Biochemist: Our target is 8-oxo-dGTP diphosphatase from Actinomycetota, possibly one domain of it. Enzymes of this kind clear an oxidized nucleotide before it can be built into DNA. The target chain is: MRAPYAAAAAASIACAGMSGRSGDGFVRCSDGHTRWGVFGAAGVVFVLRPAGGLPLVMLQKRSAWAHEGGTWSCAGGAIDEGETPYEAALREASEEVGDIPPHHRELGEYVFAPAVDWQYTTVVLEVDEPFGASVNFETDAVAWVHLDDVDDMQLHAGFAAAWPHLRSIVEAAA
The binder is a 65-residue minibinder, and its starting sequence is: QTEEEKEMKKMLMMMFRKFLVKHGGNFEKAMEEFISREALLKNLKELFPDMSVEETFKEFYKKVQ

Predicted complex (target, then binder):
């Protein structure tokens, strides 16, 4: 990570761990795309495993202010300075779907790293009971979806690209 | 505008919605929090100098009334 764009990442690292500032903002990434999250971004897929049944995952439908209609994805947002992806994902999820069950376990994570200076980490967490509700107008709906039904939904493009990897994590943890 | 600019506006609106929720729907307080984010304002002006963030949020607020 010694490319010219490492200066932005190095500055972020130099500020990490002490007072932590908001990661809200845009980054002009080394691959030419502009992305949200000065320190990168993180999300979480919650998994529920009912006895004798297929695993369920939590998806949420984002409100669309344009006429394109909402798509389904997982909870997530920008990482704040000094946060791990796990911490950021849980904070963002609690803002979007309500209190997170204190008893959960990490099944794995998938990292989308399209540029050396920005990445999106999706953490996969298993919970013991269903939870979640829309707590703000960003999210139109929250649903627990059977693993085999996820591909039938209108998924956000980034989530759709991640889903085969996330599904493998869920299946491997069985 | 460009597809990138559209996506940027959606992200900004999502952020402003978080401020609105934090402040119980109070536009003035949400805008005060946004304005206090000096690093974010600088970031936006450097990347999107032609966009009026204030006008964008005013239009958004009218839609959610």
């Amino acid at each position: 990570m010694r490319a010219p764009y490492a200066a932005a990442a190095a500055a972020s690292i130099a500020c990490a761990g002490m007072s932590g500032r908001s990661g809200d903002g845009f980054v002009r990434c080394s691959d030419g795309h502009t992305r949200w999250g000065v320190f990168g971004a993180a999300g979480v897929v919650f998994v529920l495993r009912p006895a004798g049944g297929l695993p369920l995952v939590m998806l949420q439908k984002r409100s669309a202010w344009a006429h394109e209609g909402g798509t389904w994805s997982c909870a997530g947002g920008a990482i704040d300075e000094g946060e791990t992806p796990y911490e950021a994902a849980l904070r963002e999820a609690s803002e979007e779907v309500g209190d997170i069950p204190p008893h959960h376990r990490e099944l794995g994570e998938y990292v989308f790293a399209p540029a050396v200076d920005w990445q999106y980490t999706t953490v996969v967490l298993e919970v013991d009971e269903p939870f979640g509700a829309s707590v703000n107008f960003e999210t139109d709906a929250v649903a627990w979806v059977h693993l085999d039904d996820v591909d039938d939904m209108q998924l956000h493009a980034g989530f759709a690209a991640a889903w085969p990897h996330l599904r493998s994590i869920v299946e491997a943890a069985a | 505008q460009t597809e990138e600019e559209k996506e940027m506006k959606k992200m900004l609106m999502m952020m402003f919605r978080k401020f609105l929720v934090k402040h119980g729907g109070n536009f003035e307080k949400a805008m005060e929090e946004f304005i206090s984010r000096e690093a974010l304002l600088k970031n936006l002006k450097e990347l999107f100098p032609d966009m009026s963030v204030e006008e964008t949020f005013k239009e958004f607020y009218k839609k959610v009334q």
What does the site look like?

Structural biologist: It is a greasy patch with charge around it. The target's F26, T34 and W36 sit on strands, and its F137 lies on a loop nearby. Acidic residues surround them: D24 and E138 on loops, E92 and E95 on a helix. The binder lays its first helix across this surface, with M8, M11, L12 and M15 near F26 and W36, and K18 near the acids. Its R37, on a loop, reaches S22 and D24, while N43, on the third helix, hydrogen-bonds to the backbone of F26. All of this is computed: the structures are models, and every change in binding we discuss is a prediction, not a measurement.

Biochemist: Take the mutant with three changes, K10L, V21M and N26S. In the parent sequence, K10 on the first helix forms a salt bridge with the target's E68, V21 packs against F137, and N26, on a loop, has no steady target contact.

Structural biologist: This mutant is predicted to strengthen binding, so all three changes carry forward into the parent sequence. L10 now rests on W65, M21 reaches V135, and S26 still touches nothing steadily. E7 also gains a hydrogen bond to H156. More nonpolar surface against the target may help, but the three changes came together, so none can be credited alone.

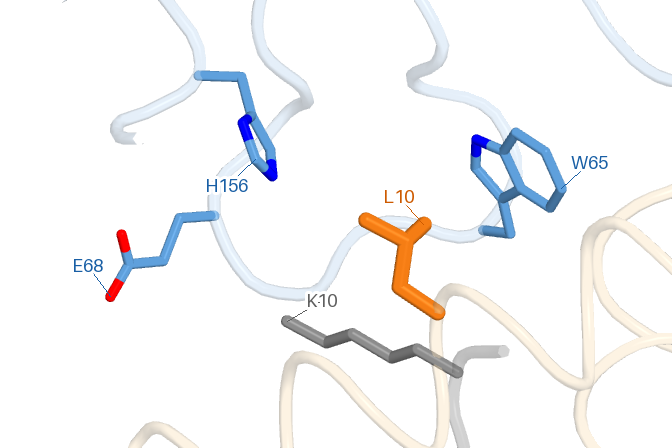
Close-up of K10L, with the old side chain in gray, the new one in orange and the target's W65, E68 and H156 in blue. In every panel, a dashed line is a polar contact in that particular model; the discussion ignores those that don't recur across predictions.

Biochemist: Now N43H. N43 hydrogen-bonds to the backbone of F26 and also packs against that residue.

Structural biologist: Predicted binding is weaker, and the parent sequence stays as it was. H43 keeps both the hydrogen bond and the packing, but F48 loses its contact with F26. Histidine's larger ring may crowd this spot, though the contacts at position 43 itself don't show a clear fault.

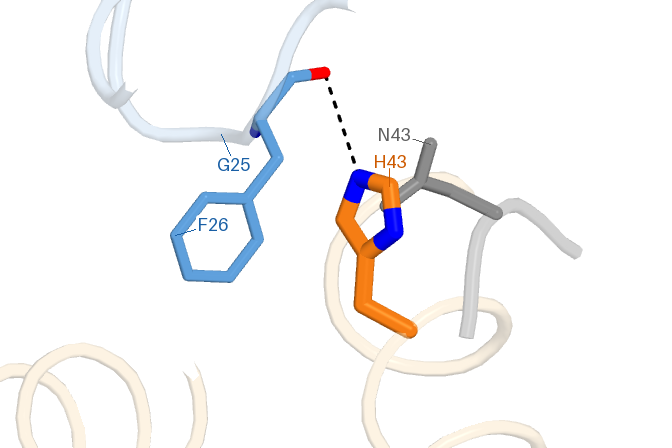
Close-up of N43H, with the old binder laid onto the new pose, beside the target's G25 and F26.

Biochemist: What about M15A? M15 sits on the first helix, against the target's D24 and W36.

Structural biologist: This change is predicted to diminish binding, so M15 remains. A15 still meets W36 but no longer D24. Elsewhere, E4 loses T34, and L44 and L47 both lose F26. K18 gains a salt bridge with D24 but also comes near the like-charged R91. The likely reason is size: alanine's short side chain covers much less of the target.

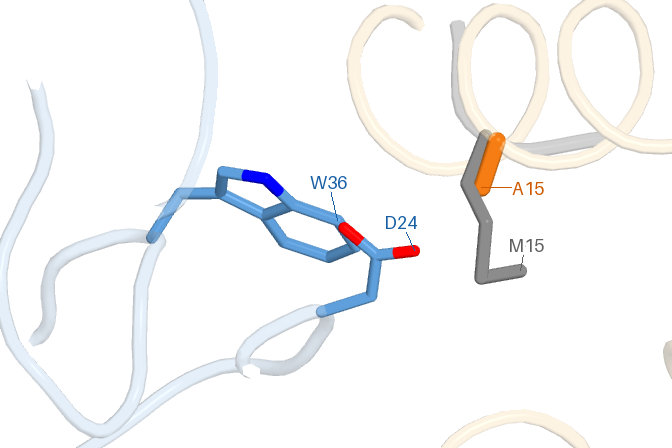
Close-up of M15A, beside the target's D24 and W36.

Biochemist: Next, E7Q. E7 is on the first helix and hydrogen-bonds to the target's H156.

Structural biologist: Predicted affinity falls, and E7 is kept. The binder shifts, and Q7 hydrogen-bonds to E68 instead. K63 gains packing on W65, but L10 loses its hold on that same residue, and K18 loses its salt bridge with E95. Glutamine has no negative charge, which may be why the H156 contact isn't kept.

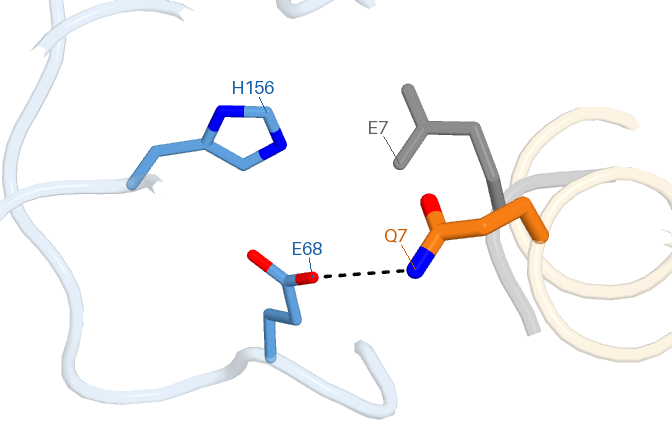
Close-up of E7Q, beside the target's E68 and H156.

Biochemist: Then F48Y. F48 lies on a loop and packs against F26.

Structural biologist: Here predicted binding is much stronger, and F48Y joins the parent sequence. Curiously, Y48 makes no steady target contact at all. The binder shifts: K18 gains a salt bridge with E138, R37 packs against S22, and L40 reaches D24. In exchange, E4 loses its contacts with T34, and E7 loses H156. Tyrosine's hydroxyl makes it more at ease near water than phenylalanine, but the contacts alone don't explain so large a gain.

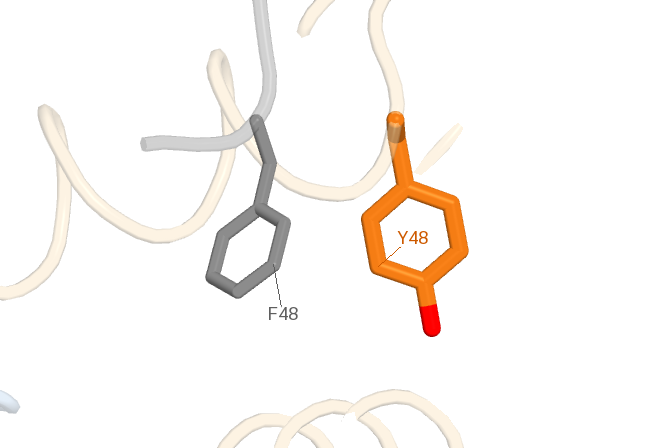
Close-up of F48Y, with the old binder laid onto the new pose and no target residue close enough to be drawn.

Biochemist: And F19L? F19 is on the first helix, with no steady target contact.

Structural biologist: It is predicted to be very harmful, so F19 stays. L19 doesn't touch the target either. The one listed difference is that K18 trades its salt bridge with E138 for one with E92. That seems too little to account for the drop. Leucine is smaller and not aromatic, so the loss may lie within the binder itself, but that is a guess.

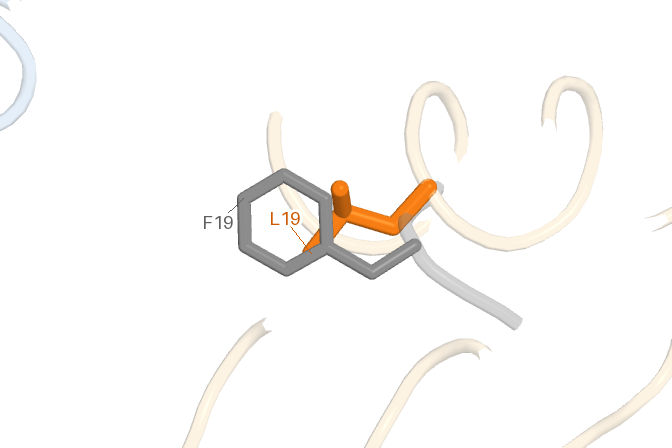
Close-up of F19L, with no target residue close enough to be drawn.

Biochemist: Consider a mutant with M11G, M21V and R37Q together. M11 packs on F26 and W36, M21 on F137. R37 hydrogen-bonds to S22, packs against it, and forms a salt bridge with D24.

Structural biologist: Predicted binding is far weaker, and none of the three is adopted. The binder settles in a different pose. G11 grazes W36 at most, while V21 and Q37 have no steady contact. Together the changes remove nonpolar bulk and a positive charge, but this mutant can't say how much each one costs.

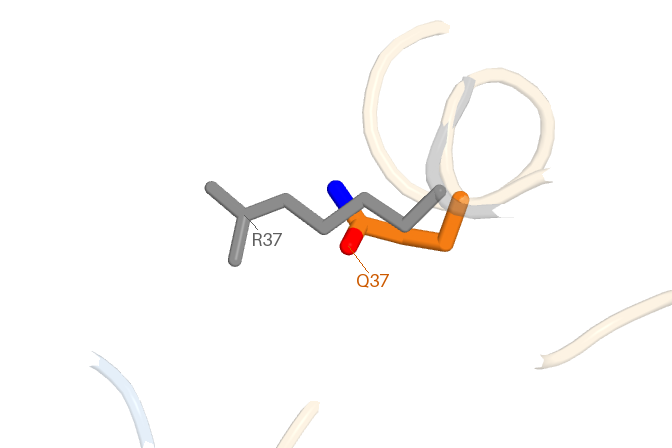
Close-up of R37Q from the triple mutant, with the old binder laid onto the new pose and no target residue close enough to be drawn.

Biochemist: Now M8F. M8 packs against F26 and T34.

Structural biologist: This change is predicted to weaken binding greatly, so the methionine stays. F8 still meets F26 but loses T34, and the binder shifts. L12 comes away from F26 and M21 from F137. K18 swaps E138 for D24 and E92, and ends up near R91, a like charge. A rigid aromatic ring probably fits less well here than a flexible methionine.

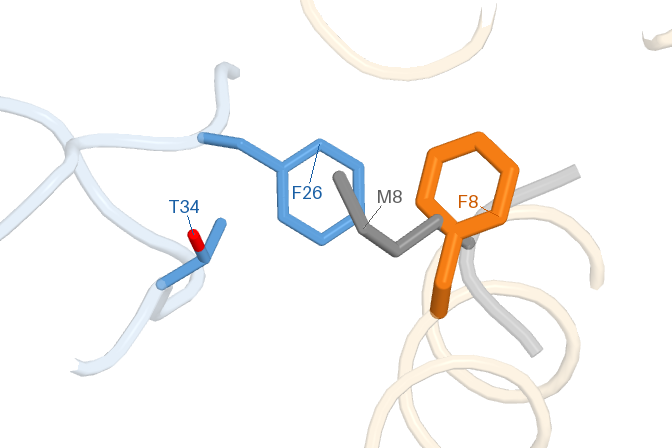
Close-up of M8F, beside the target's F26 and T34.

Biochemist: How about E4Q? E4, near the start of the first helix, has only a marginal contact with T34.

Structural biologist: It is predicted to be harmless, with binding about the same, and the parent sequence keeps E4. Q4 has the same slight contact with T34. The two side chains are similar in size, and the charge seems to matter little at this position.

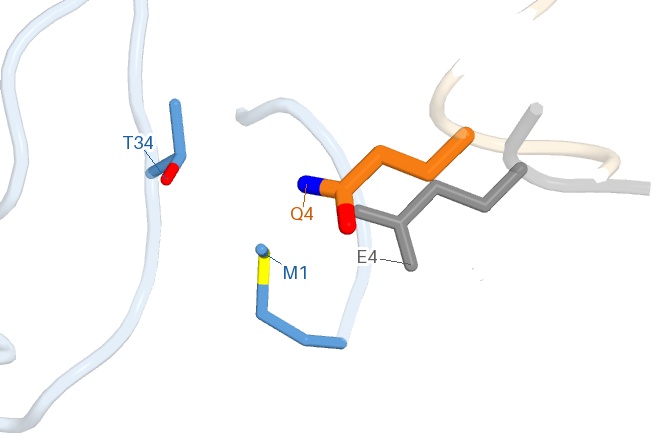
Close-up of E4Q, beside the target's M1 and T34.

Biochemist: Back to position 43, with N43R. The asparagine still bonds to the backbone of F26 and packs on its side chain.

Structural biologist: Predicted binding is weaker, and N43 stays. R43 has only a faint contact with F26 and R28, and the hydrogen bond is gone. As the binder shifts, E4 gains T34, K6 gains H67 and E7 gains H156. Against that, M11 loses F26, K18 loses E138 and M21 loses F137. Arginine is long and positively charged, a poor match for a spot beside the target's own R28.

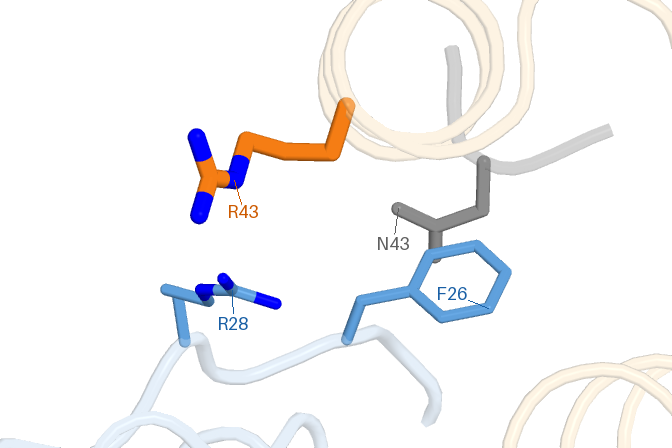
Close-up of N43R, with the old binder laid onto the new pose, beside the target's F26 and R28.

Biochemist: Let's look at L40R. L40 is on the third helix and packs against D24 and W36.

Structural biologist: The prediction is a large loss of binding, and L40 is retained. The model doesn't settle on a reliable placement, so the new contacts can't be read. Arginine could in principle pair with D24, but it would put a charge where leucine offers W36 a nonpolar surface, which may be the problem.

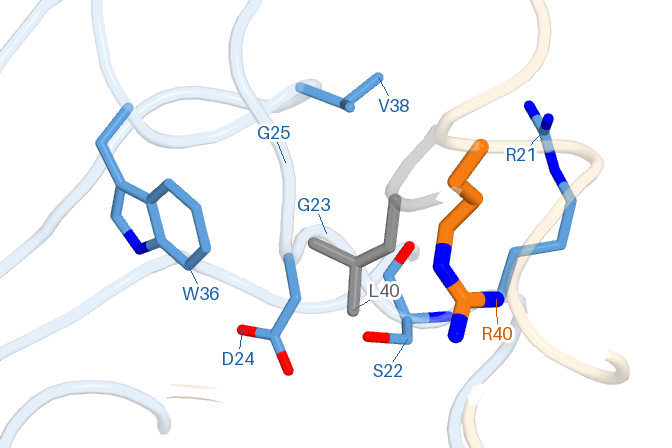
Close-up of L40R, with the mutant laid onto the parent's pose, beside the target's R21, S22, G23, D24, G25, W36 and V38.

Biochemist: And K18Y? K18 forms salt bridges with E95 and E138.

Structural biologist: It is predicted to be severely harmful, so the lysine stays. Again no trustworthy pose emerges, and there are no new contacts to compare. Tyrosine carries no positive charge to answer the acidic residues, which is the likeliest reason.

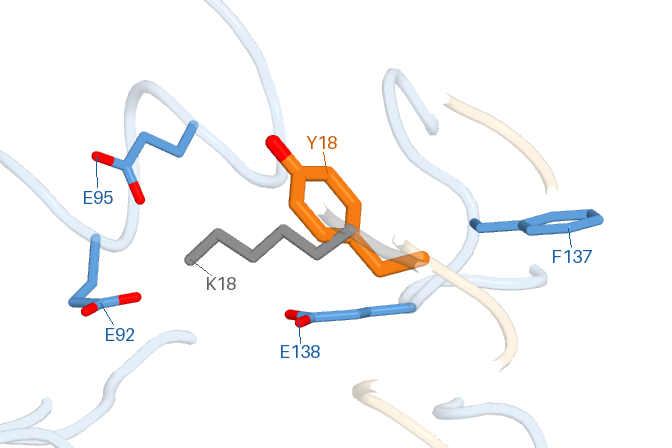
Close-up of K18Y, beside the target's E92, E95, F137 and E138.

Biochemist: Next is L12F. L12 packs against F26.

Structural biologist: Predicted affinity falls sharply, and L12 is kept. F12 still packs against F26, but the binder shifts. E4 gains a hydrogen bond to T34, and L40 gains contact with G25. With the direct contact preserved, the larger ring may simply be too big for the space.

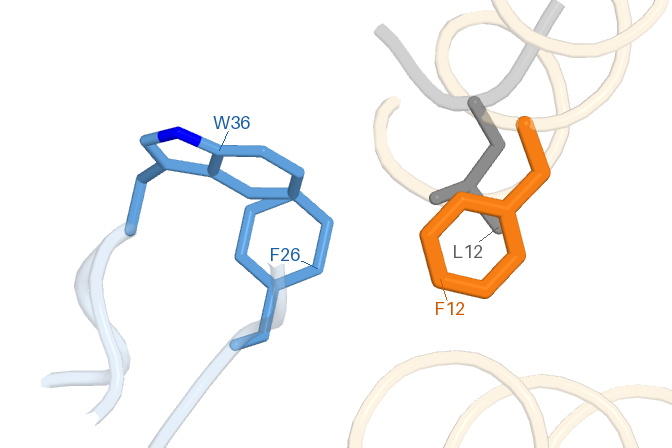
Close-up of L12F, beside the target's F26 and W36.

Biochemist: Position 43 once more, now as N43L.

Structural biologist: Binding is predicted to diminish greatly, and the asparagine remains. The model gives no dependable pose, so there is no new contact to describe. Leucine's side chain can't form a hydrogen bond, so it can't replace the one N43 makes to the backbone of F26.

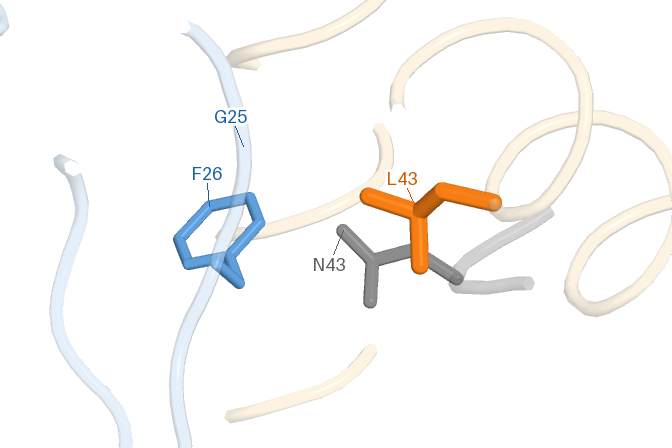
Close-up of N43L, beside the target's G25 and F26.

Biochemist: What of L40F, where the leucine packs on D24 and W36?

Structural biologist: This one is predicted to be very harmful too, and L40 stays. F40 actually touches more residues, namely G25, F26 and W36, though it loses D24. E4 also gains hydrogen bonds to H33 and T34. But the binder shifts, M11 loses F26, K18 loses E138, and R37 no longer packs against S22. The bulkier ring may push neighboring contacts out of place.

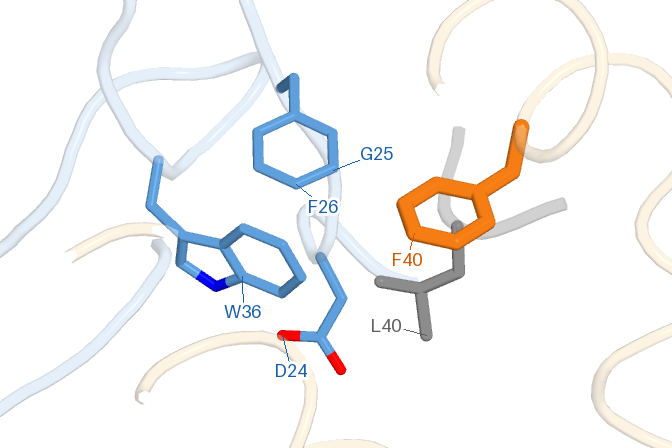
Close-up of L40F, beside the target's D24, G25, F26 and W36.

Biochemist: Now R37Q by itself, with R37 holding S22 and D24.

Structural biologist: Alone, it is predicted to weaken binding greatly, so R37 stays. Q37 has no steady contact, and L40 loses D24 as the binder shifts. New contacts appear, from E4 to the backbone of T34, M14 to R62 and R17 to the backbone of S63, without making up for it. Neutral glutamine can't form the salt bridge with D24. So R37Q is costly without M11G or M21V, though that doesn't clear either of those.

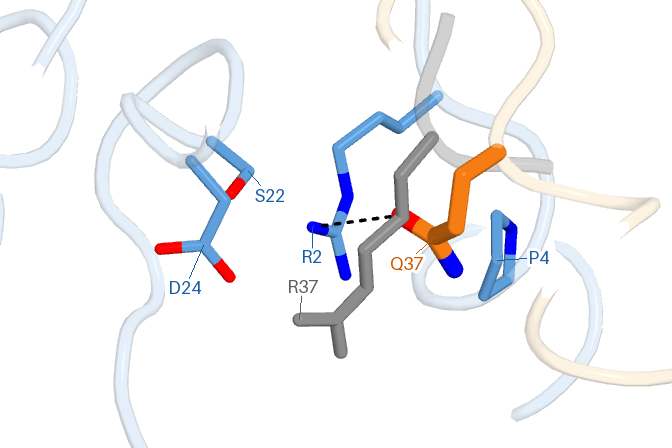
Close-up of R37Q as a single change, beside the target's R2, P4, S22 and D24.

Biochemist: Then E4D, R37H and E38D together. E4 and E38 have only slight contacts, with T34 and R21, and R37 has its usual hold on S22 and D24.

Structural biologist: Predicted binding is far weaker, and the parent sequence is unchanged. D4 gains hydrogen bonds to H33 and the backbone of T34, but H37 and D38 have no steady contact. M8 loses T34, M21 loses F137 and L40 loses D24, while E7 gains H156, M13 gains A64 and M14 gains R62. Losing arginine's salt bridge may matter most, but the mutant doesn't separate the three.

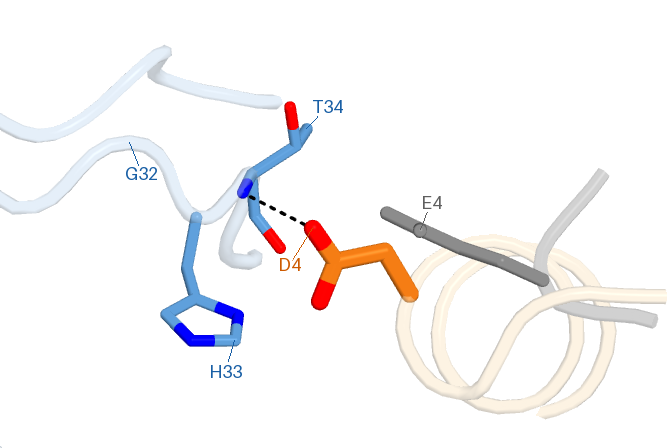
Close-up of E4D from the triple mutant, beside the target's G32, H33 and T34.

Biochemist: So which sequence is the overall best?

Structural biologist: The one carrying K10L, V21M, N26S and F48Y. Its predicted binding is far stronger than the starting design's, and its modelled interface is confident. The final sequence is: QTEEEKEMKLMLMMMFRKFLMKHGGSFEKAMEEFISREALLKNLKELYPDMSVEETFKEFYKKVQ

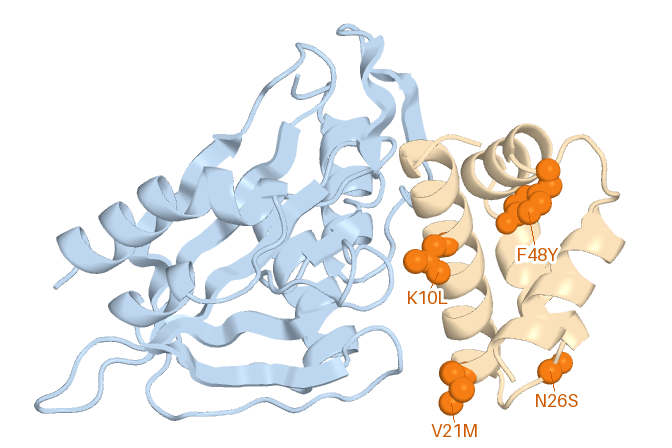
The whole final complex, with the target in pale blue, the binder in pale orange, and the side chains that differ from the start as orange spheres.

Biochemist: What, then, does this target want from a binder?

Structural biologist: The predictions favor flexible or branched nonpolar side chains over F26 and W36: methionine at 8, 11 and 15, leucine at 12 and 40. Phenylalanine is predicted to be costly at 8, 12 and 40, as is arginine at 40, and alanine at 15 is too small. Position 11 was changed only in company, so its case is less certain.

Around that patch, charge counts. Position 18 favors lysine, facing E95 and E138. Position 37 favors arginine, for S22 and D24; glutamine alone is predicted to be harmful there, and histidine fared badly alongside other changes. Position 43 favors asparagine, and histidine, arginine and leucine all look worse. Since histidine keeps the hydrogen bond to F26, that bond alone isn't enough; size seems to matter too.

Position 4 tolerates glutamine, while position 7 favors glutamate over glutamine. M21 against F137 is plausible, but it arrived with two other changes. Finally, don't judge a residue only by what it touches: F48Y is predicted to help and F19L to harm, yet neither new side chain has a steady contact with the target.